Side-chain changes in a minibinder against phosphopantetheine adenylyltransferase

The starting design was a small helical binder of 73 residues, set against phosphopantetheine adenylyltransferase from Betaproteobacteria, an enzyme of coenzyme A biosynthesis.

Target: MIDKIIYPGSFDPITKGHEDIINQLQNLASVVIVAVAKDNDKNSLYSIDQRLNLLKELYQNHANIEVISYSGLTVDLAKKNNVSVIARGLRNEIDFAYERDLSDMNQKIDENIRTIFFQSDPALRSISSSLVRQLIHLNKDFSPFLSKKITNLINAWR

Starting binder: MKTEMEQKALALARFIKENFDGDSDDVSDHDLILAPLIKGFRALYAAENGGLSEDEQDEAFNIAVSAYREVLN

Backbone model:
Amino acid sequence: MIDKIIYPGSFDPITKGHEDIINQLQNLASVVIVAVAKDNDKNSLYSIDQRLNLLKELYQNHANIEVISYSGLTVDLAKKNNVSVIARGLRNEIDFAYERDLSDMNQKIDENIRTIFFQSDPALRSISSSLVRQLIHLNKDFSPFLSKKITNLINAWR
Amino acid sequence: MKTEMEQKALALARFIKENFDGDSDDVSDHDLILAPLIKGFRALYAAENGGLSEDEQDEAFNIAVSAYREVLN
């Protein structure tokens, strides 16, 4: 079992696809650090505090999940937290080429960093925060792509 | 005191960051900016120095990363 793993992302908002990856990570690591990138601010639908609140509502009772925010490079976050493993999700072959290049870059910056890739459940692979944000902007039903708790929280903010 | 190549890396870093408009659903914007910065600066380094040995590839890589970290601060 891996001691600590970082799962970085914007989580704008967290989707069933993200939750699936976090569930897989809980079976492989003693501590899962869900790290919310706060520097993606101009294009984000939800504020860093809103995104953190969604994650805390899902995971505050999970002793092995830590929810944090961060600025800057993901490799610098990993080093700061004494974590050598970054987890990434893969949805398609375009993701792989892209994620391989990021993984190679990160490992060259800090040779102790490794990236582990996870596939979402096939039923969840088409889910993205971008799709959800589009549905929200169009005032269309986004609930199939989010867990019930997250859907209820987002609707309460409307 | 910054070298000429370090100054060029900073200028390129600022340009790419200011013109970044990518969607970063699953990664930090900064990771998405750093990758093309490294690629672009290596090309600039090779053009100005008549090639790119293995040591020069590492030097160009390190200069680009250091430049972007400075732009972040």
């Amino acid at each position: 079992m891996i001691d600590k793993i970082i799962y970085p992302g914007s989580f704008d908002p967290i989707t069933k696809g993200h939750e699936d990856i976090i569930n897989q990570l809980q079976n492989l690591a003693s501590v899962v650090i869900v790290a919310v990138a706060k520097d993606n601010d101009k294009n984000s639908l939800y504020s860093i505090d809103q995104r953190l609140n969604l994650l805390k509502e899902l995971y505050q009772n999970h002793a092995n999940i830590e929810v944090i925010s961060y600025s800057g490079l993901t490799v610098d976050l990993a080093k700061k937290n004494n974590v050598s493993v970054i987890a990434r999700g893969l949805r398609n072959e375009i993701d792989f080429a892209y994620e391989r290049d990021l993984s190679d870059m990160n490992q060259k910056i800090d040779e102790n960093i490794r990236t582990i890739f996870f596939q979402s459940d096939p039923a969840l692979r088409s889910i993205s925060s971008s799709l959800v944000r589009q549905l929200i902007h169009l005032n269309k039903d986004f609930s199939p792509f989010l867990s019930k708790k997250i859907t209820n929280l987002i609707n309460a903010w409307r | 005191m910054k070298t000429e190549m370090e100054q060029k890396a900073l200028a390129l870093a600022r340009f790419i960051k200011e013109n970044f408009d990518g969607d970063s659903d699953d990664v930090s914007d900064h990771d998405l900016i750093l990758a093309p910065l490294i690629k672009g600066f290596r090309a600039l380094y090779a053009a100005e120095n008549g090639g790119l040995s293995e040591d020069e590839q590492d030097e160009a890589f390190n200069i680009a990363v250091s430049a972007y970290r400075e732009v972040l601060n």

An acidic binder loop, carrying D23, D25 and D26, lay near target S10, H18, R88 and R133. The binder's second helix ran past target G72, L73, T74, Y98 and M105, and its third helix met target D76, K108 and I109. All structures and binding outcomes here came from computer prediction, with no laboratory measurement. Each mutant was built on the best design so far, the incumbent, and compared with it.

The first mutant combined S28K in the loop with D58R in the third helix, and the pair seemed to hurt predicted binding. Binder S28 had hydrogen-bonded to the backbone of target G72, whereas lysine only grazed target S10. Arginine at 58 gave up a salt bridge to target K108, and the binder shifted position. Either loss could have mattered, and the starting design remained the incumbent.

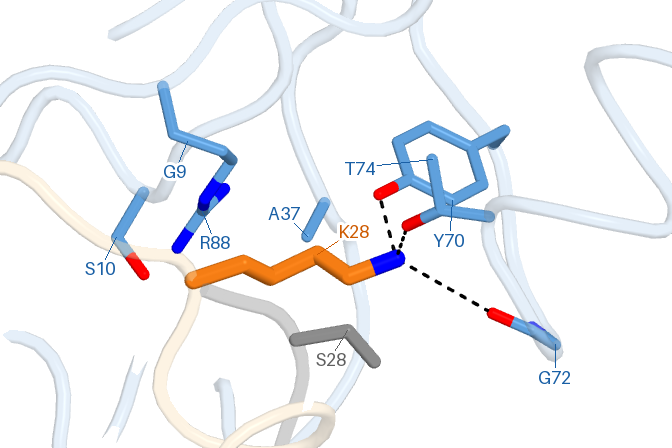
S28K near target S10, Y70 and G72, with the old side chain in gray, the new one in orange and target residues in blue. These views use one predicted model apiece and draw its polar contacts as dashes; a bond that most other predictions lack is treated as absent in the text.

D31T, in the second helix, probably impaired binding in the model. The aspartate had hydrogen-bonded to both the backbone and side chain of target T74. Threonine rested against target L102 instead, and binder L34 lost its hold on target L73 and M105. The shorter, neutral side chain apparently could not replace the carboxylate as a polar anchor.

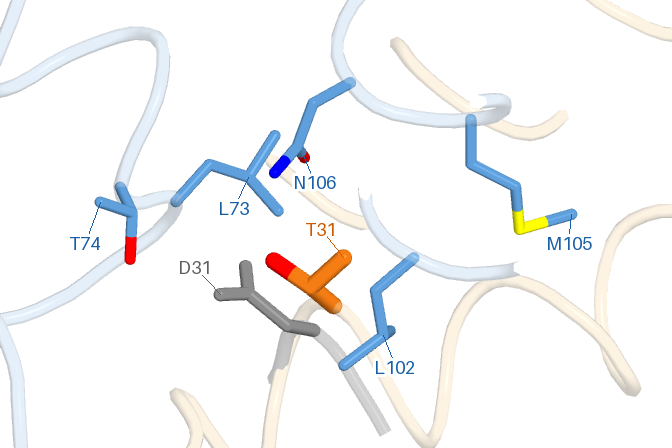
D31T with target L73, T74, L102 and M105.

For the mutant with D25S in the loop and H30Y and L32F in the second helix, predicted affinity went down. Both new aromatic rings kept their predecessors' contacts, Y30 with target D39 and G72, and F32 with target Y98. Serine at 25 kept a backbone bond to target S10 but lost the salt bridge to R133 and the bond to S130. That made the missing charge a plausible cause, though not an isolated one.

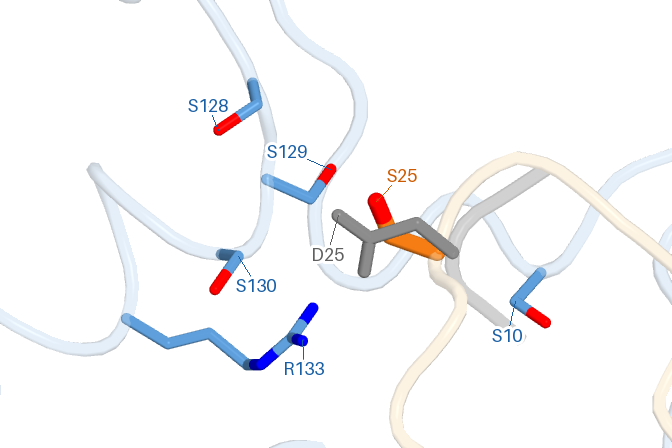
D25S with target S10, S129, S130 and R133.

L32I together with the third-helix mutation F61Q was predicted to disfavor complex formation. Isoleucine scarcely reached target Y98, on which leucine had rested. Binder F61 had covered target K108 and I109, while glutamine reached only K108. Both mutations thinned the nonpolar contact, which may explain the decline.

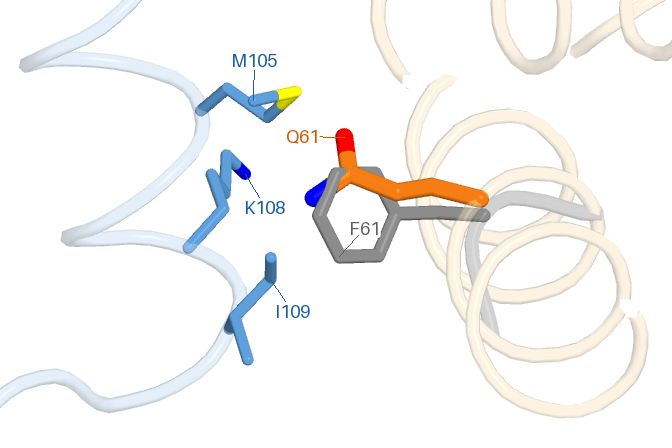
F61Q with target M105, K108 and I109.

With the incumbent as the baseline, D25Q, D31N and F61Y lowered predicted affinity sharply. The mutant could not be placed reliably, so its contacts could not be read. Chemically, it had neutralized the aspartates facing target R133 and T74 and added a hydroxyl to the ring beside target I109.

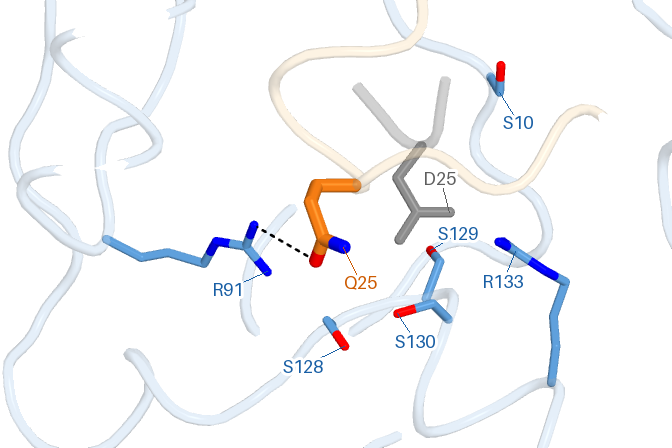
D25Q with target S10, S129, S130 and R133.

The combination of D31E, L32I and L34G, all in the second helix, seemed to hurt predicted binding badly. Again no dependable bound structure emerged. Glutamate lengthened the side chain that had bonded to target T74, and glycine removed the one lying on target L73 and M105. Glycine also tends to destabilize helices, but the three effects could not be separated.

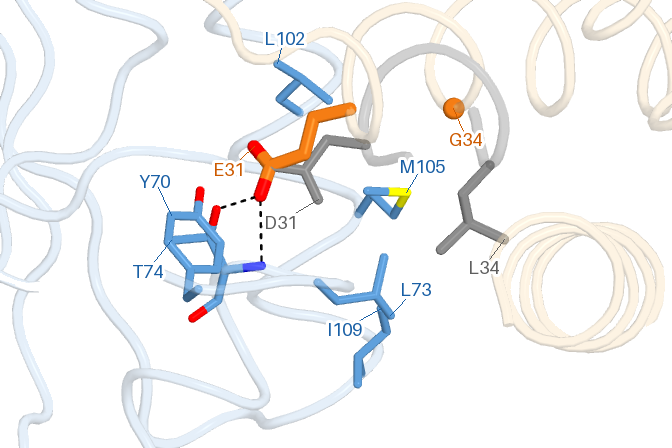
D31E and L34G with target L73, T74, L102 and M105.

S28G and D29S, where the loop entered the second helix, probably weakened the modelled binding. Glycine lost the hydrogen bond to target G72. Serine at 29 kept the aspartate's contacts with target N40 and added hydrogen bonds to N40 and the backbone of D39. Extra hydrogen bonds thus did not guarantee a better design.

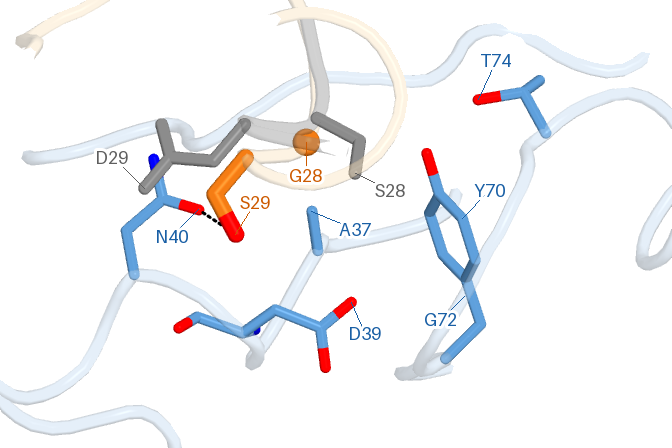
D29S and S28G with target D39, N40, Y70 and G72.

Predicted affinity for the G22Y, D29N and F61A mutant fell steeply, and its placement was too uncertain to interpret. Binder G22, in the loop, had made no lasting contact, and D29 had sat against target N40. Alanine at 61 removed the ring covering target K108 and I109, a reasonable suspect that no single mutation tested.

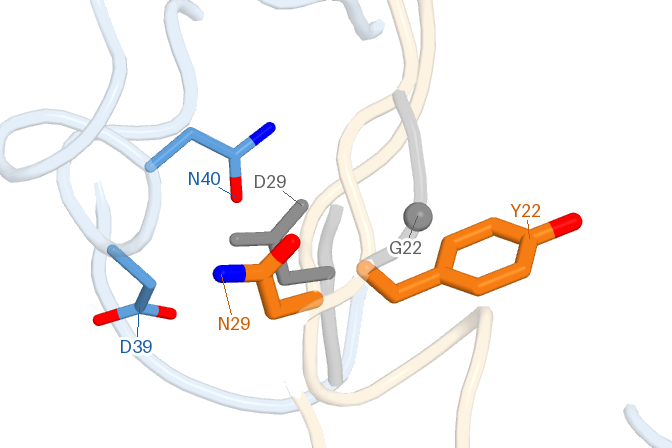
D29N and G22Y with target D39 and N40.

E4P in the first helix, with R42F in the second, likely left complex formation about unchanged in the prediction. Position 4 had no lasting target contact before or after. Phenylalanine at 42 removed a positive charge near target K108 but found no partner of its own. Relieving that apparent repulsion brought no evident gain, and the starting design stayed the incumbent.

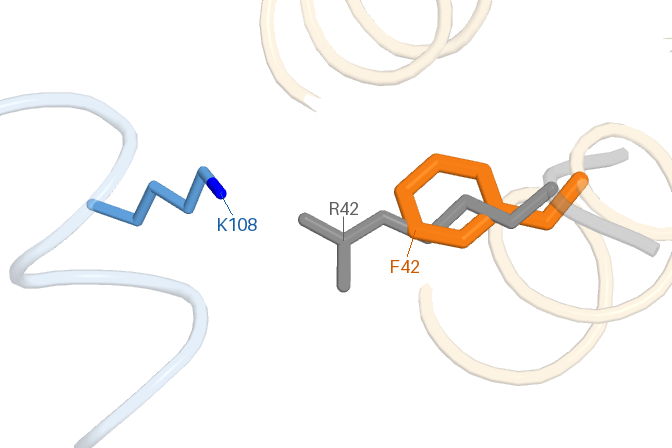
R42F with target K108.

Relative to that baseline, the loop mutations S24Y and V27Q raised predicted affinity. Binder S24 had only brushed target S10, but tyrosine lay against target D95 and Y98 and hydrogen-bonded to D95 and E99. Glutamine at 27 kept valine's contact with target L102 and added hydrogen bonds to N40 and E99. Both offered hydrogen-bond donors to an acidic stretch of target helix, which may have accounted for the gain. This mutant became the incumbent, with both mutations carried forward.

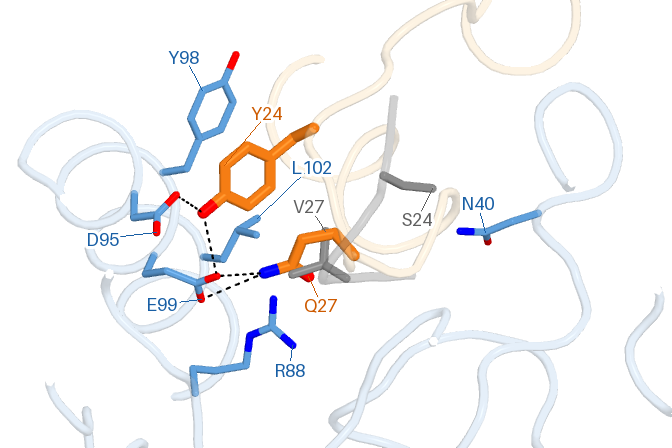
V27Q and S24Y with target N40, D95, Y98, E99 and L102.

The D25S and L34A changes seemed to do severe harm to predicted binding, leaving no trustworthy bound structure. In the new incumbent, binder D25 formed salt bridges with target R91 and R133 and bonded to the backbone of S129 and S130, while L34 still lay on target L73 and M105. The mutant had therefore given up a charged anchor and a hydrophobic one together.

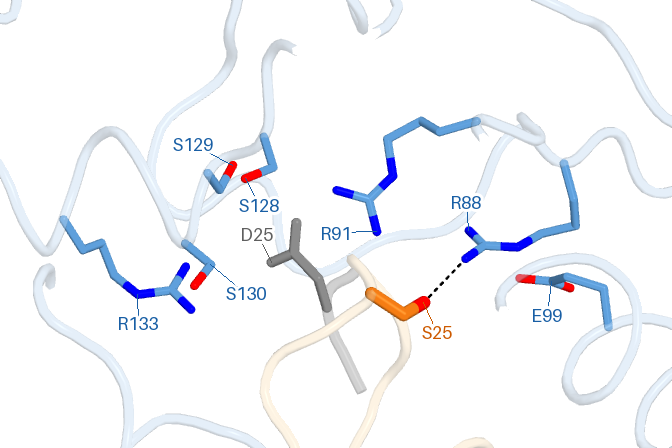
D25S with target R91, S129, S130 and R133.

D25Y, R42N and F61L probably impaired binding heavily, as modelled. Tyrosine at 25 left the two target arginines and rested on target Y98. Leucine at 61 kept target K108 but lost I109, and the salt bridge from binder D58 to K108 disappeared. Asparagine at 42 made no lasting contact. The interface thus seemed to suffer at both the loop and the third helix.

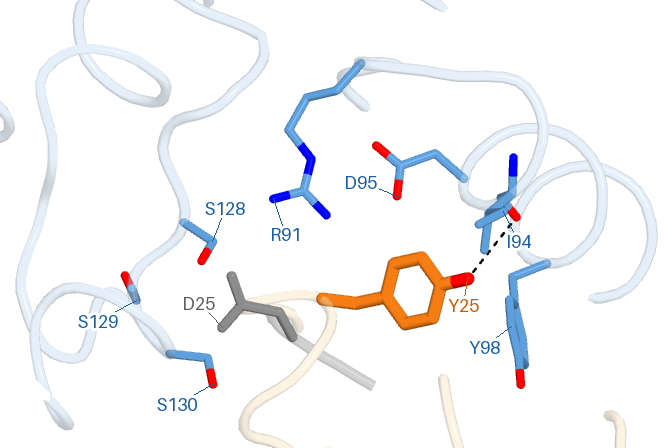
D25Y with target R91, D95, Y98 and S129.

Predicted affinity for the H30Q mutant went down. Histidine had hydrogen-bonded to target D39 and lain against D39 and G72. Glutamine turned toward target L73, T74 and N106, and binder D31 lost its bond to the T74 backbone. The new side chain may have competed with its neighbor for T74 while leaving D39 unattended.

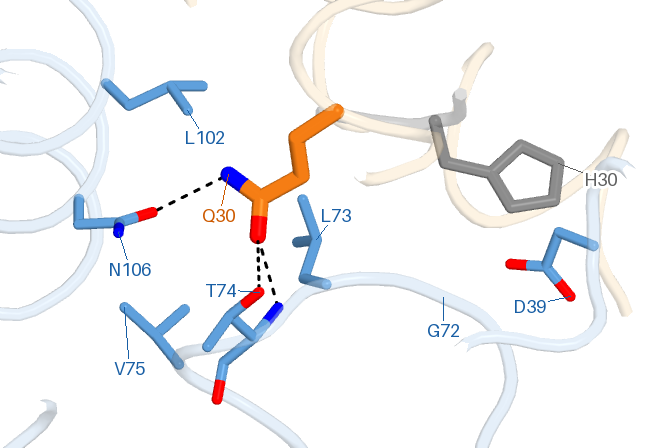
H30Q with target D39, G72, T74 and N106.

D25T was expected to disfavor complex formation. Threonine lost the salt bridges to target R91 and R133 and the bonds to the S129 and S130 backbone, and made only glancing contact with target Y98. This single mutation supported the inference that the site preferred a carboxylate, consistent with the earlier serine, glutamine and tyrosine mutants.

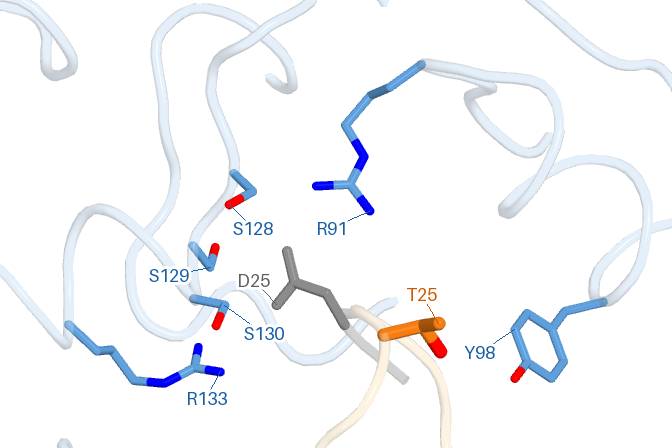
D25T with target R91, Y98, S129, S130 and R133.

Against the incumbent, D26E in the loop and F61E lowered predicted affinity. Glutamate at 26 kept the bonds to target H18 and R88 and gained a salt bridge to R91, but lost those to the backbone of S10 and F11. Glutamate at 61 paired with target K108 and abandoned I109. The new salt bridges apparently did not repay what was lost.

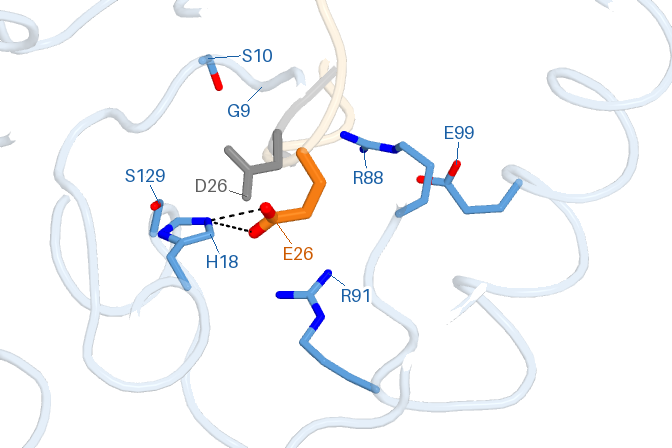
D26E with target S10, H18, R88 and R91.

The D31S and L34F pair seemed to hurt binding in the prediction. Serine left target T74 for Y98. Phenylalanine kept leucine's contacts with target L73 and M105 and also reached L102 and I109, but the binder shifted, loosening binder D29 from target N40 and binder H30 from target D39. The lost anchor or the added bulk could have caused that movement.

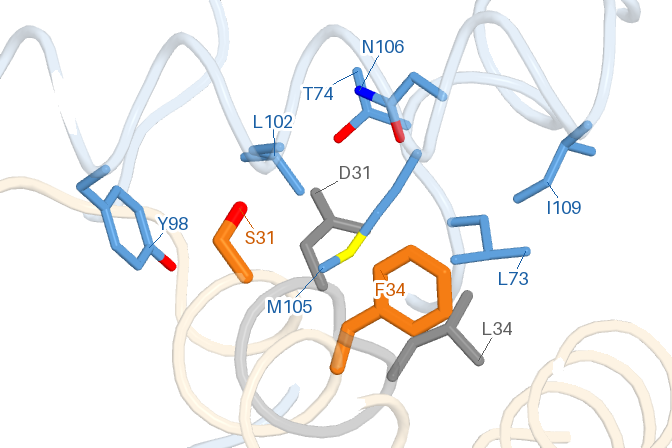
L34F and D31S with target L73, T74, Y98, M105 and I109.

D26G probably improved binding, according to the model. Glycine gave up the aspartate's bonds to target S10, F11 and H18, keeping only the backbone bond to R88. Meanwhile binder S28 regained its bond to target G72 and settled against Y70, and binder L32 reached target L102. The lost contacts could not explain a gain, but a more flexible, less crowded loop may have let its neighbors seat better. D26G was carried forward in the new incumbent.

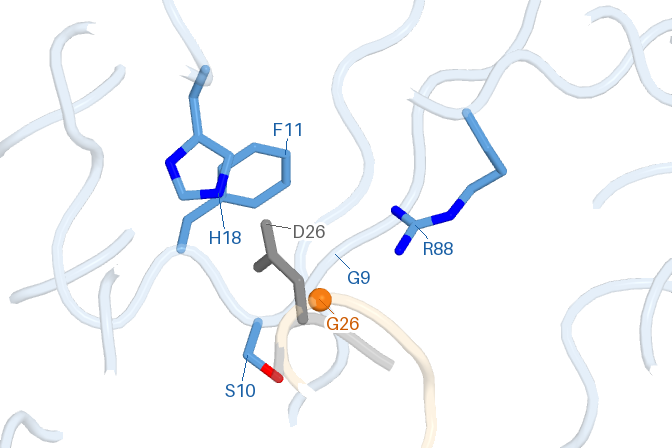
D26G with target S10, F11, H18 and R88.

For the mutant with G22V and Q27A in the loop and A35L in the second helix, predicted affinity went up. Valine at 22 lay on target Y98, where glycine had only skimmed target N43. Alanine at 27 traded glutamine's contacts with target N40, R88, E99 and L102 for a contact with P8. Leucine at 35 filled out alanine's faint contact with target M105 and reached D101, and binder L32 also settled onto Y98. Broader nonpolar packing was a plausible explanation, though no one mutation could take the credit. All three were kept.

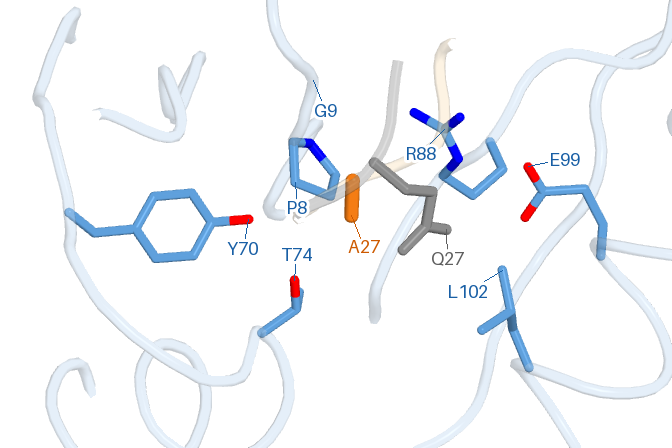
Q27A with target P8, R88, E99 and L102.

That mutant was the best design overall, with a confidently modelled interface and predicted binding far better than at the start. It differed from the starting design by G22V, S24Y, D26G, V27A and A35L.

Final binder: MKTEMEQKALALARFIKENFDVDYDGASDHDLILLPLIKGFRALYAAENGGLSEDEQDEAFNIAVSAYREVLN

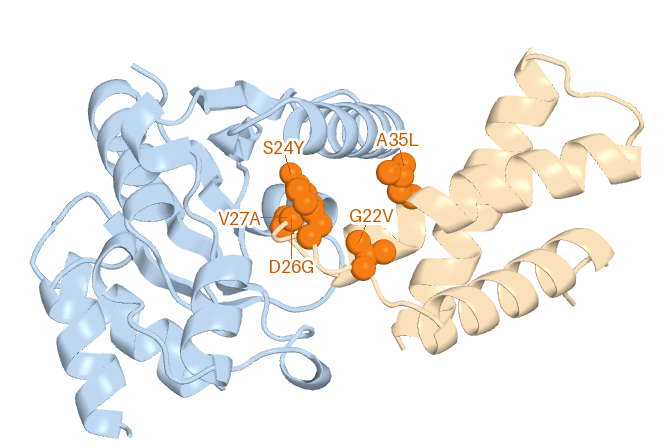
The whole final complex, with the target in pale blue, the binder in pale orange and side chains that differ from the start as orange spheres.

The predictions favored a binder that combined precise polar anchors with broad nonpolar cover. The best-supported anchors were binder D31 on target T74 and binder H30 on target D39, with S28 on target G72 less firmly established. Aspartate was also preferred at binder position 25, near target R91 and R133, although it showed no steady contact in the final model, where binder D23 paired with R133. Binder K39, D58 and R69 supplied further salt bridges to target D101, K108 and D76.

For nonpolar cover, the predictions favored leucines at binder positions 32, 34 and 35 over target L73, Y98, L102 and M105, and phenylalanine at 61 over target K108 and I109, though these preferences came from combined mutations. In the loop they favored glycine at 26 and, again in combination, valine at 22, alanine at 27 and tyrosine at 24, the last beside target D95, Y98 and E99. They argued against replacing binder D25, H30 or D31, resizing L34, or trading away F61, even when the replacement offered a new hydrogen bond or salt bridge.